# Shaping a minibinder against a DUF4174 protein

The target is a DUF4174 domain-containing protein from Rhodobacterales, or possibly one domain of it: MKRLIPFVIAGLLTTASGAAAADDIPVIWPPLEASEVNLNDFLWVARPVVVFADTPADPRFVEQMTLLEARIEDLAVRDVVVIVDTDPDAKSELRTKLRPRGFMMVIVGKDGGVKLRKPSPWTVREITRQIDKMPLRQEEIRLRKATAG

The starting design is a minibinder of 93 residues: GLREELRRLLEEYEKVKKQLMVLIIIRIMLRRRRKKRRKRREEGGEGEEEEEEAEEKMEEALESLLEKEMKRAREILKELRRALMALLEEAEQ

Computed backbone of the complex, before any changes:
């Protein structure tokens, strides 16, 4: 019991240290569950893309997950973390805060602000276009360009 | 020069960003463990209550430490971003 928790943490820290040599946040898939996260944890580090549906069988949810998975690296480069909630009865804090009805895709900025709400699936190209217009993302692009020598 | 300083600060920024993400993932894993224990209890399981209680107390202490470390890391990120943008603005003049 006590030995398992320290080993798990040491393993995670060791893996992260090895990944720390990489330029990007690691790809996180499958998505995080809304009930497991606090949205404020991602402030200044990541851009939550939150996908709501009334059931995991919703065709729009299935389509959205297929679209996101196919190009998850493009999202990871932009510090996106994907969060899902297909159980309205659980009344997660994210549902209370974002108040979706049926299918909803929400983009949250690094500043914690809701940037976009869509009641239909979006392609990764559409999502990345919106993210690339954000001032913080433009700053990141400028920094990368300036250091690319 | 300014470009070398930008690169060094950006590398540090990326390092702290990754460290913060690791801490967030660890907290999520702890919450998954708490949820699994709660579900076992709701299903009428008469498990190892004393062992689970000790686990819960240790995980609560760890979560408190994670909260403190995450707050510190986030403050460092904000300071590094501010410094990076100031240096970038100087370099672009």

The binder lays two helices across the target. The site includes the target's greasy N-terminal helix (V8, I9, L12), a mixed stretch from E36 through D41 to W44 and V45, nearby D79 and K110, and a helical C-terminal region from L136 to T147. All structures and binding verdicts here come from computed predictions, and none is measured.

Each mutant is made from the best design so far and compared with it. Residues belong to the binder unless identified as the target's.

## Along the binder's helices

In the starting design, K18 lies against target A20, D23 and D24, V22 touches target A16, and R27 forms a salt bridge with target D41. The K18N/V22R/R27Y mutant is a better predicted binder. Agree or disagree?

Disagree; it is predicted to bind worse. R22 hydrogen-bonds to the backbone of target D24, but N18 only grazes the target, Y27 makes no lasting contact, and the binder moves. Removing positive charges near aspartates may hurt, though no single substitution can be blamed.

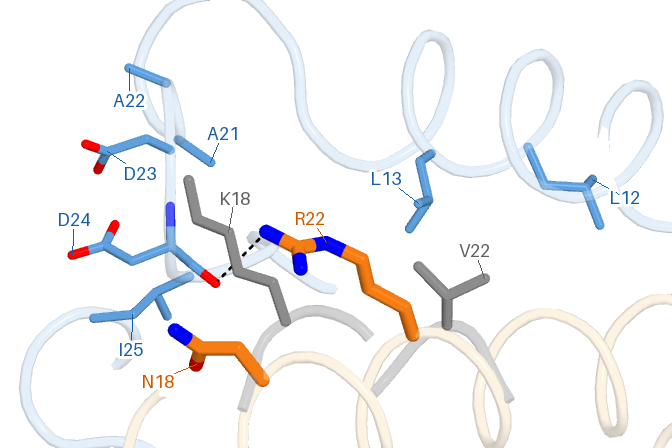
K18N and V22R near target D23, D24 and I25, with old side chains gray, new ones orange and target residues blue. Only one of the repeated predictions is pictured each time, with dashes for its possible hydrogen bonds; the discussion ignores those that don't recur across predictions.

On the second helix, L77 touches target V45, R81 target L136, and L88 target R142 and L143. Does L77F/R81V/L88E undermine the modelled binding?

Yes, it does. F77 reaches target W44 and L136, and E88 pairs with target R142, but V81 falls short of the target. The binder resettles and R74 loses its backbone hydrogen bonds, which may outweigh the gains.

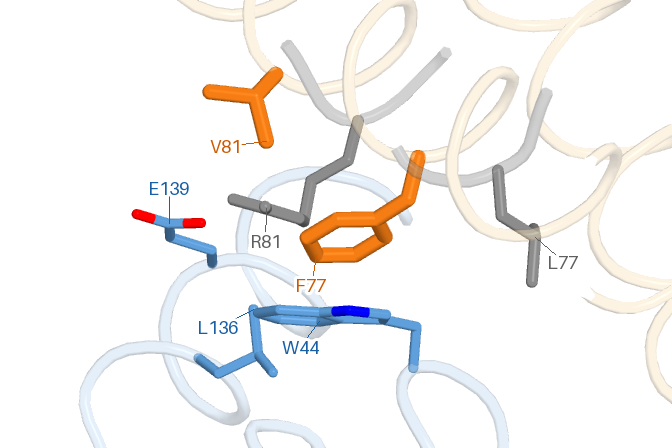
L77F and R81V with target W44, L136 and E139.

L6 and L10 both rest on target T147, while L88 covers target R142 and L143. Does L6R/L10D/L88F bring about stronger predicted binding?

No, predicted binding weakens greatly. R6 loses its hold, D10 stays against target T147, and F88 touches only target L143. Replacing two leucines with charged residues probably spoils a nonpolar patch, since charges are costly to shield from water.

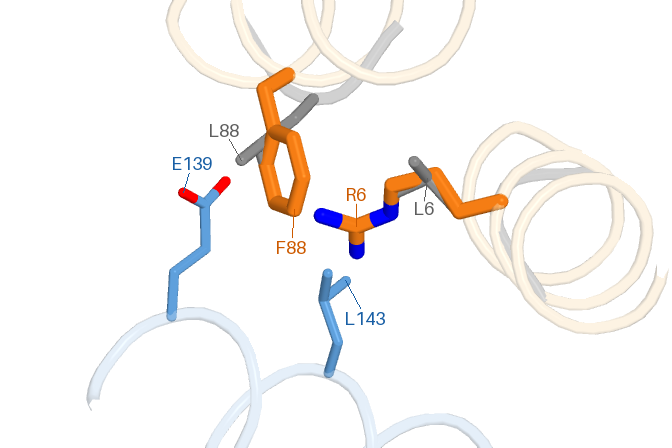
L88F and L6R with target E139 and L143.

## The rim of the interface

R31 skims target E36, V37 and N38, whereas E55 and E59 have no consistent partner. R31K/E55F/E59P should be a better binder than the best design so far. Agree or disagree?

Disagree; the prediction is about equal. K31 leans on target E36, and F55 and P59 stay unengaged. Even proline, usually a helix breaker, is tolerated here.

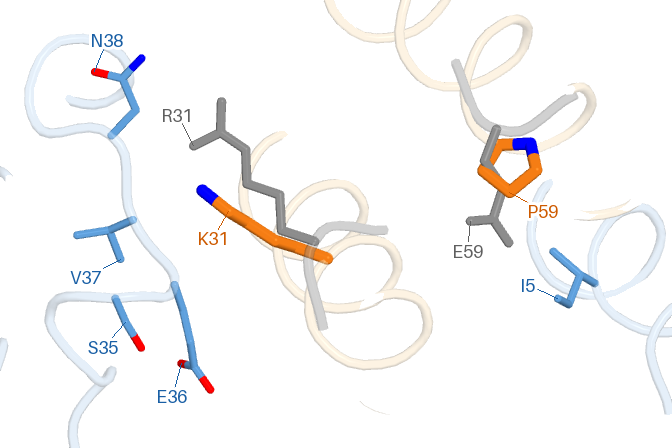
R31K and E59P with target I5, E36 and N38.

M70 lies against target D41 and L84 against target L143, with E55 free. Does E55I/M70N/L84H undermine predicted binding?

No, it keeps pace. In a shifted pose, N70 hydrogen-bonds to the backbone of target D41 and L43, H84 still meets target L143, and I55 stays free. Asparagine's amide suits exposed backbone, but R74 gives up its own bond to target D41, so the changes may cancel.

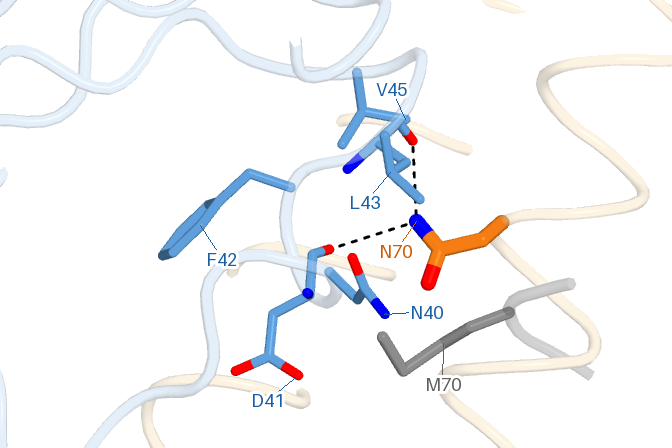
M70N with target D41, F42 and L43.

E51, like E55, makes no regular contact, and R31 only brushes target E36 to N38. Does R31S/E51L/E55L strengthen the computed binding?

No, it roughly matches the best design so far. None of the new side chains engages the target. Added hydrophobicity presumably earns nothing without a surface to cover.

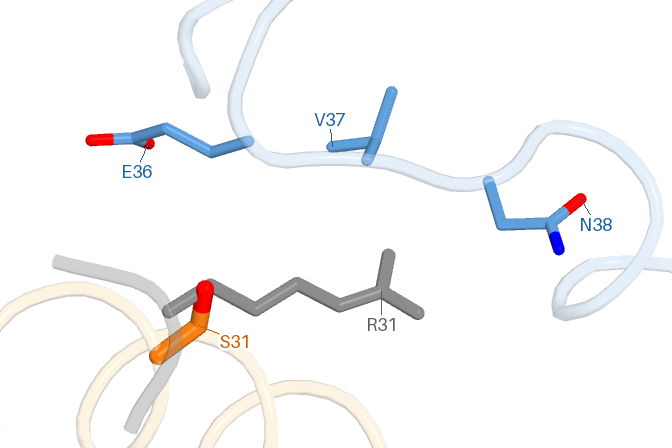
R31S with target E36, V37 and N38.

## The target's C-terminal region and acidic patch

R7 touches target T147, Y13 grazes target W44 and K110, and L84 sits on target L143. R7P/Y13T/L84Q improves on the best design so far. Agree or disagree?

Disagree; it is modelled to bind worse. P7 and Q84 keep their predecessors' partners, while T13 loses touch. Proline may disturb the first helix, and threonine lacks tyrosine's reach, but their effects cannot be separated.

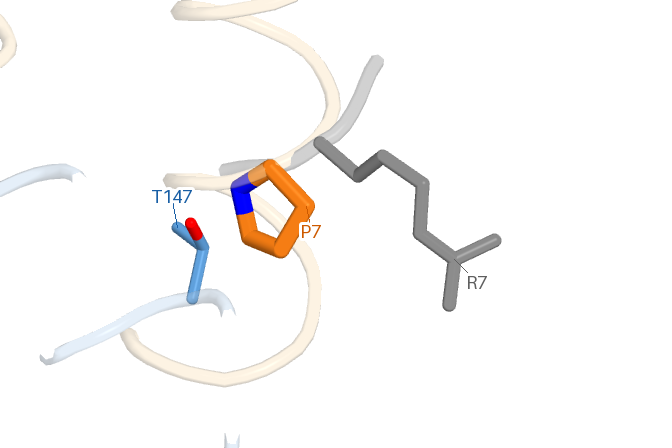
R7P with target T147.

M58 contacts target I5, M85 target E139 and L143, and L88 target R142 and L143. Does M58E/M85F/L88E undermine the predicted interaction?

Yes, it undermines it. The binder shifts, E58 disengages, and F85 keeps only target E139. E88 still touches target L143, but now lies near the equally negative target E139. Lost nonpolar contact and charge repulsion are both plausible causes.

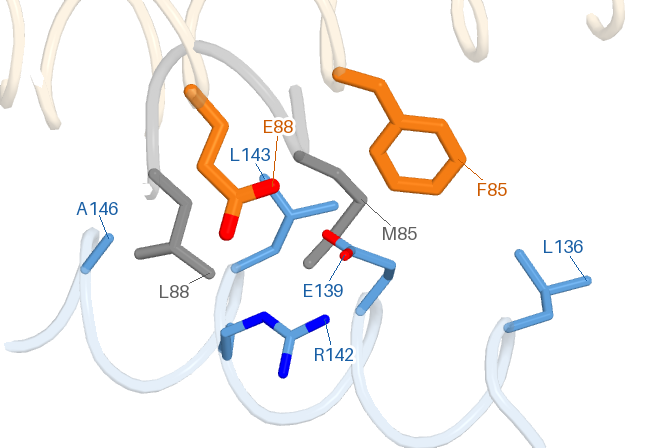
L88E and M85F with target E139, R142 and L143.

R27 pairs with target D41, K35 hydrogen-bonds to target S35, and E51 is free. Does R27Y/K35R/E51I bring about stronger modelled binding?

No, the prediction stays about level. Y27 hardly reaches target D41, R35 forms a salt bridge with target E36, and I51 finds no partner. The new ion pair may offset the lost one. Evidently R27Y need not lower predicted binding.

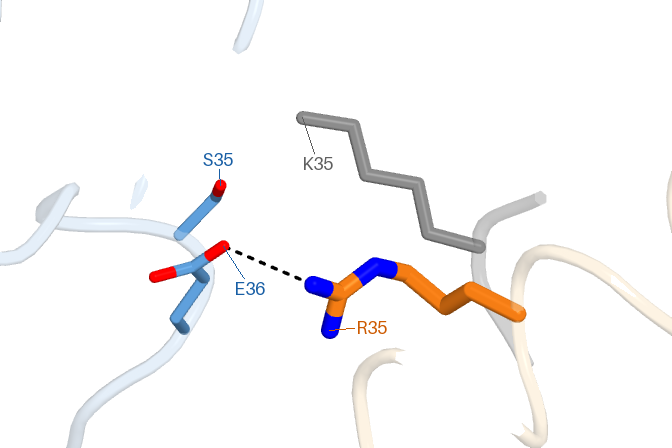
K35R with target S35 and E36.

R27 and M70 both meet target D41, and L88 lies across target R142 and L143. R27K/M70N/L88E is expected to bind better than the best design so far. Agree or disagree?

Agree, it is predicted to bind better, and all three substitutions carry forward. K27 keeps the salt bridge, N70 bonds to the backbone of target D41 and L43 in place of R74, and E88 pairs with target R142. As the binder moves, Y13 gains hydrogen bonds to target K110 and the backbone of target W44. M70N and L88E each appeared earlier without a gain, so the benefit probably depends on the combination.

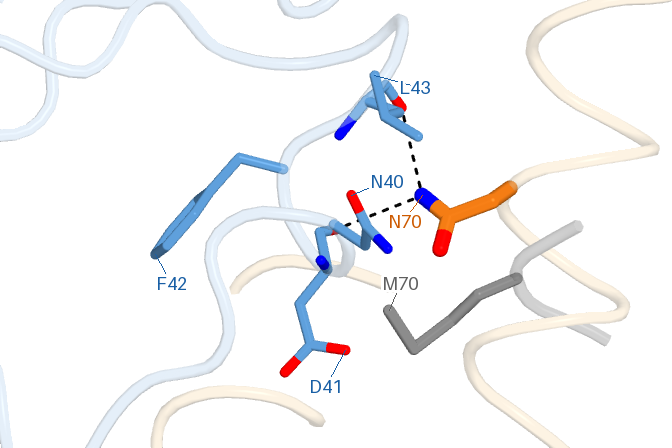
M70N with target N40, D41 and L43.

## The center of the site and its neighbors

In the updated design, L20 touches target V45, L77 touches target W44 and L136, and E50 forms a salt bridge with R3. Does L20Y/E50D/L77A undermine the computed binding?

Yes, predicted binding falls. Y20 keeps target V45 and bonds to the backbone of target D41, but D50 and A77 have no stable target partner. Both phenylalanine and alanine at 77 have now appeared in weaker mutants, hinting that leucine is the fitting size.

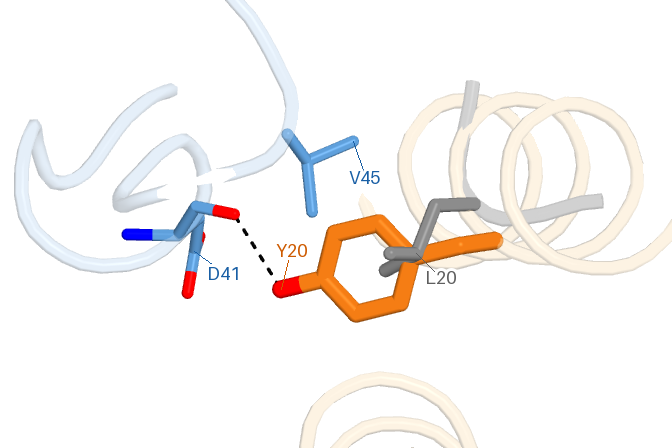
L20Y with target D41 and V45.

I24 rests on target D41 and F42, I28 on target L32, E36 and V37, and E88 pairs with target R142. Does I24M/I28L/E88R produce stronger predicted binding?

No, it weakens. M24 touches target L32 and F42, L28 keeps only target E36, and R88 faces the positive target R142. Turning attraction into repulsion is a likely cost, although the altered packing may also matter.

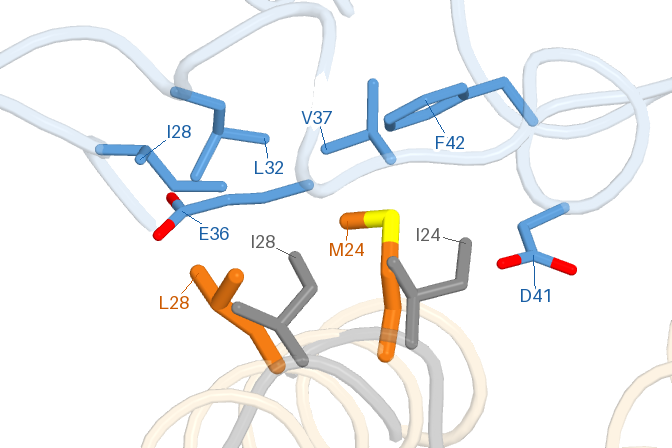
I24M and I28L with target L32, E36 and F42.

K17 touches target V45 and forms a salt bridge with target D79. K18 contacts target I25 and the backbone of target A21, and M21 nestles among target I25, F42 and V81. K17Q/K18A/M21L is the better predicted binder. Agree or disagree?

Disagree; it is predicted to bind worse. Q17 bonds to the backbone of target W44, A18 scarcely reaches the target, and L21 meets target I28, F42 and V81. The binder moves and Y13 loses its hydrogen bonds. Neutral glutamine cannot replace the salt bridge, which may explain the drop.

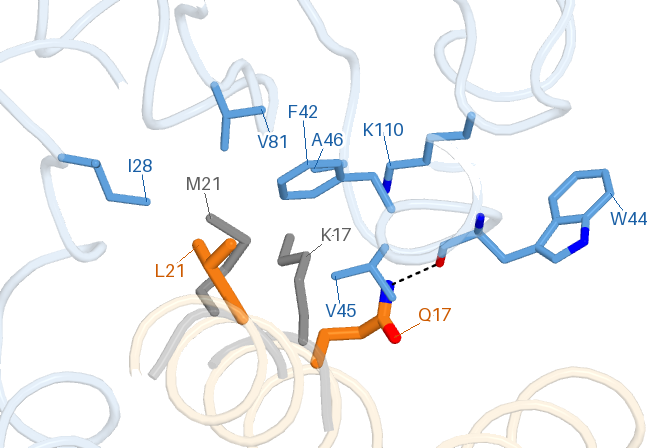
K17Q and M21L with target F42, W44 and V81.

Y13 hydrogen-bonds to target W44 and K110, R32 pairs with target E36, and L66 just brushes target D41. Does Y13F/R32L/L66F undermine the modelled binding?

Yes, it undermines it. F13 lacks the hydroxyl and only skims target W44. L32 touches target I5 and E36, and F66 lies on target D41. The new nonpolar contacts apparently do not repay the lost hydrogen bonds and salt bridge.

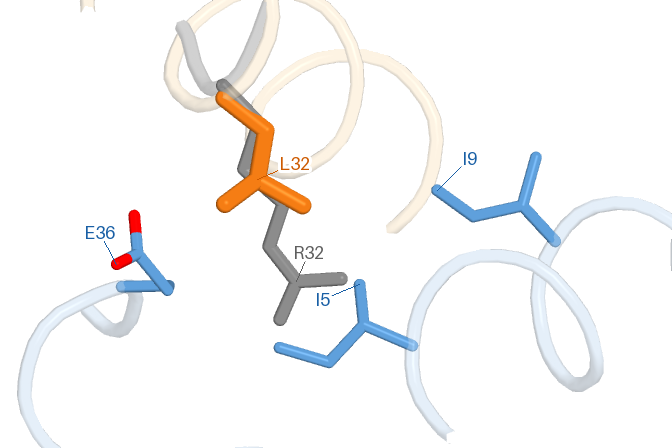
R32L with target I5, I9 and E36.

R7 touches target T147 and bonds to its backbone, while K18 and M21 flank target I25. Does R7K/K18A/M21L bring about stronger computed binding?

No, it is about equal. K7 stays on target T147, while A18 and L21 make only glancing contact. The same K18A/M21L pair fared worse alongside K17Q, which points to K17 as the more important residue.

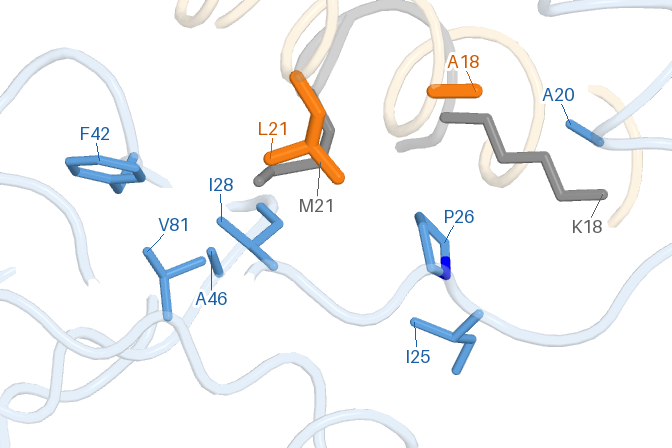
K18A and M21L with target A20, I25 and I28.

## The flanks of the site

R7 holds target T147, I28 spans target L32, E36 and V37, and R74 leans on target W44. R7K/I28A/R74K should outdo the best design so far. Agree or disagree?

Agree, it is predicted to bind better, and these substitutions also carry forward. K7 and K74 keep their partners, and A28 touches only target E36. Nearby, K27 gains a hydrogen bond to target N38, and R31 settles against target E36. A smaller residue at 28 may let its neighbors approach, consistent with the bulkier leucine bringing no gain, but I28A is not tested alone.

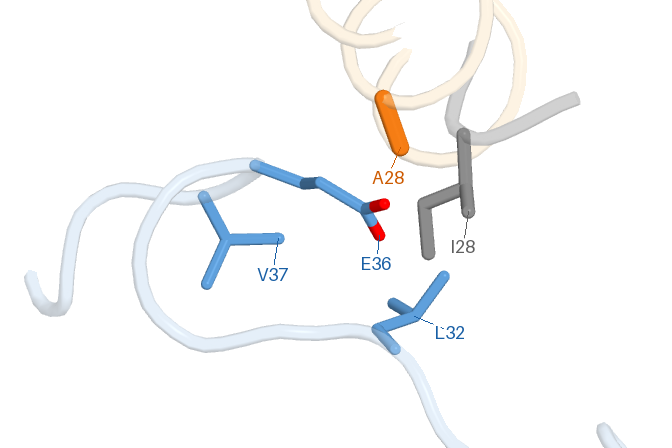
I28A with target L32, E36 and V37.

M29 now touches target V8, L66 grazes target D41, and R81 forms a salt bridge with target E139. Does M29T/L66M/R81F undermine predicted binding?

No, it keeps pace. T29 loses contact, M66 reaches target D41, and F81 covers target L136 and E139. Position 81 seems to accept a large side chain, charged or aromatic, whereas the short valine failed to reach the target.

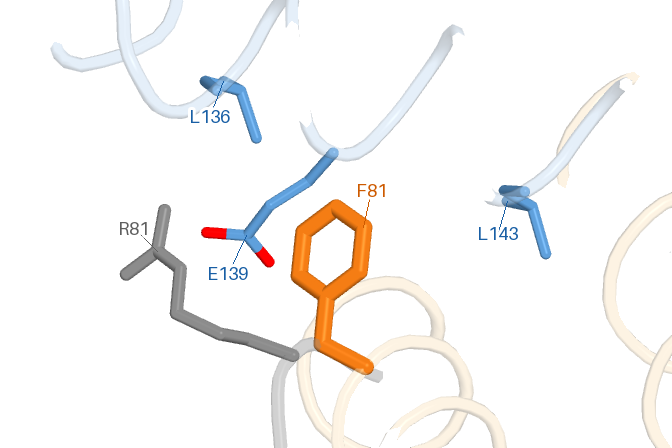
R81F with target L136, E139 and L143.

I26 sits against target I9, while K36 and the loop residue G47 are unengaged. Does I26Q/K36E/G47P lead to stronger modelled binding?

No, it roughly matches the best design so far. Q26 still touches target I9, and E36 and P47 remain free, so the interface changes little.

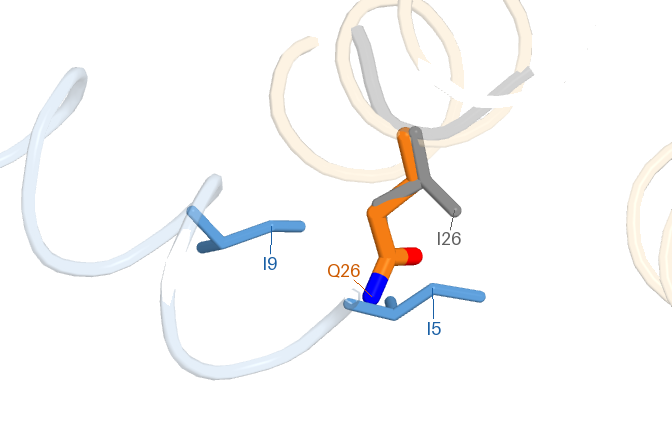
I26Q with target I5 and I9.

## What the target asks of a binder

The best design overall is R7K/R27K/I28A/M70N/R74K/L88E. It is predicted to bind better than the start, with a confidently modelled interface: GLREELKRLLEEYEKVKKQLMVLIIIKAMLRRRRKKRRKRREEGGEGEEEEEEAEEKMEEALESLLEKENKRAKEILKELRRALMALEEEAEQ

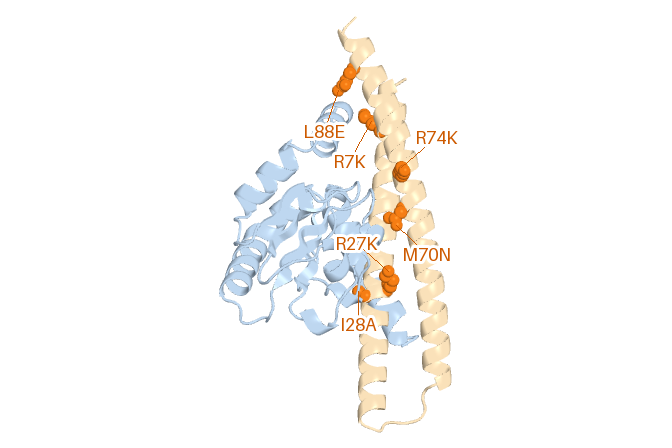
The whole final complex, with the target pale blue, the binder pale orange and side chains that differ from the start as orange spheres.

Because substitutions come in groups, these preferences are inferences. The predictions favor leucines at 6 and 10 against the target's C-terminal region, and at 77 against target W44 and L136. Nonpolar residues at 20 and 24 cover target V45 and F42.

Around this packing, they favor matched polar partners: tyrosine at 13 for target W44 and K110, lysine at 17 for target D79, lysine at 27 for target D41 and N38, and arginine at 32 for target E36. Asparagine at 70 suits the backbone of target D41 and L43, and glutamate at 88 helps in combination when it faces target R142. A small residue at 28 and a large one at 81 also fit.

The predictions argue against charges at 6 and 10, a positive residue opposite target R142, and removing the polar groups at 13 and 17. Hydrophobic additions at 51 and 55 bring no predicted gain.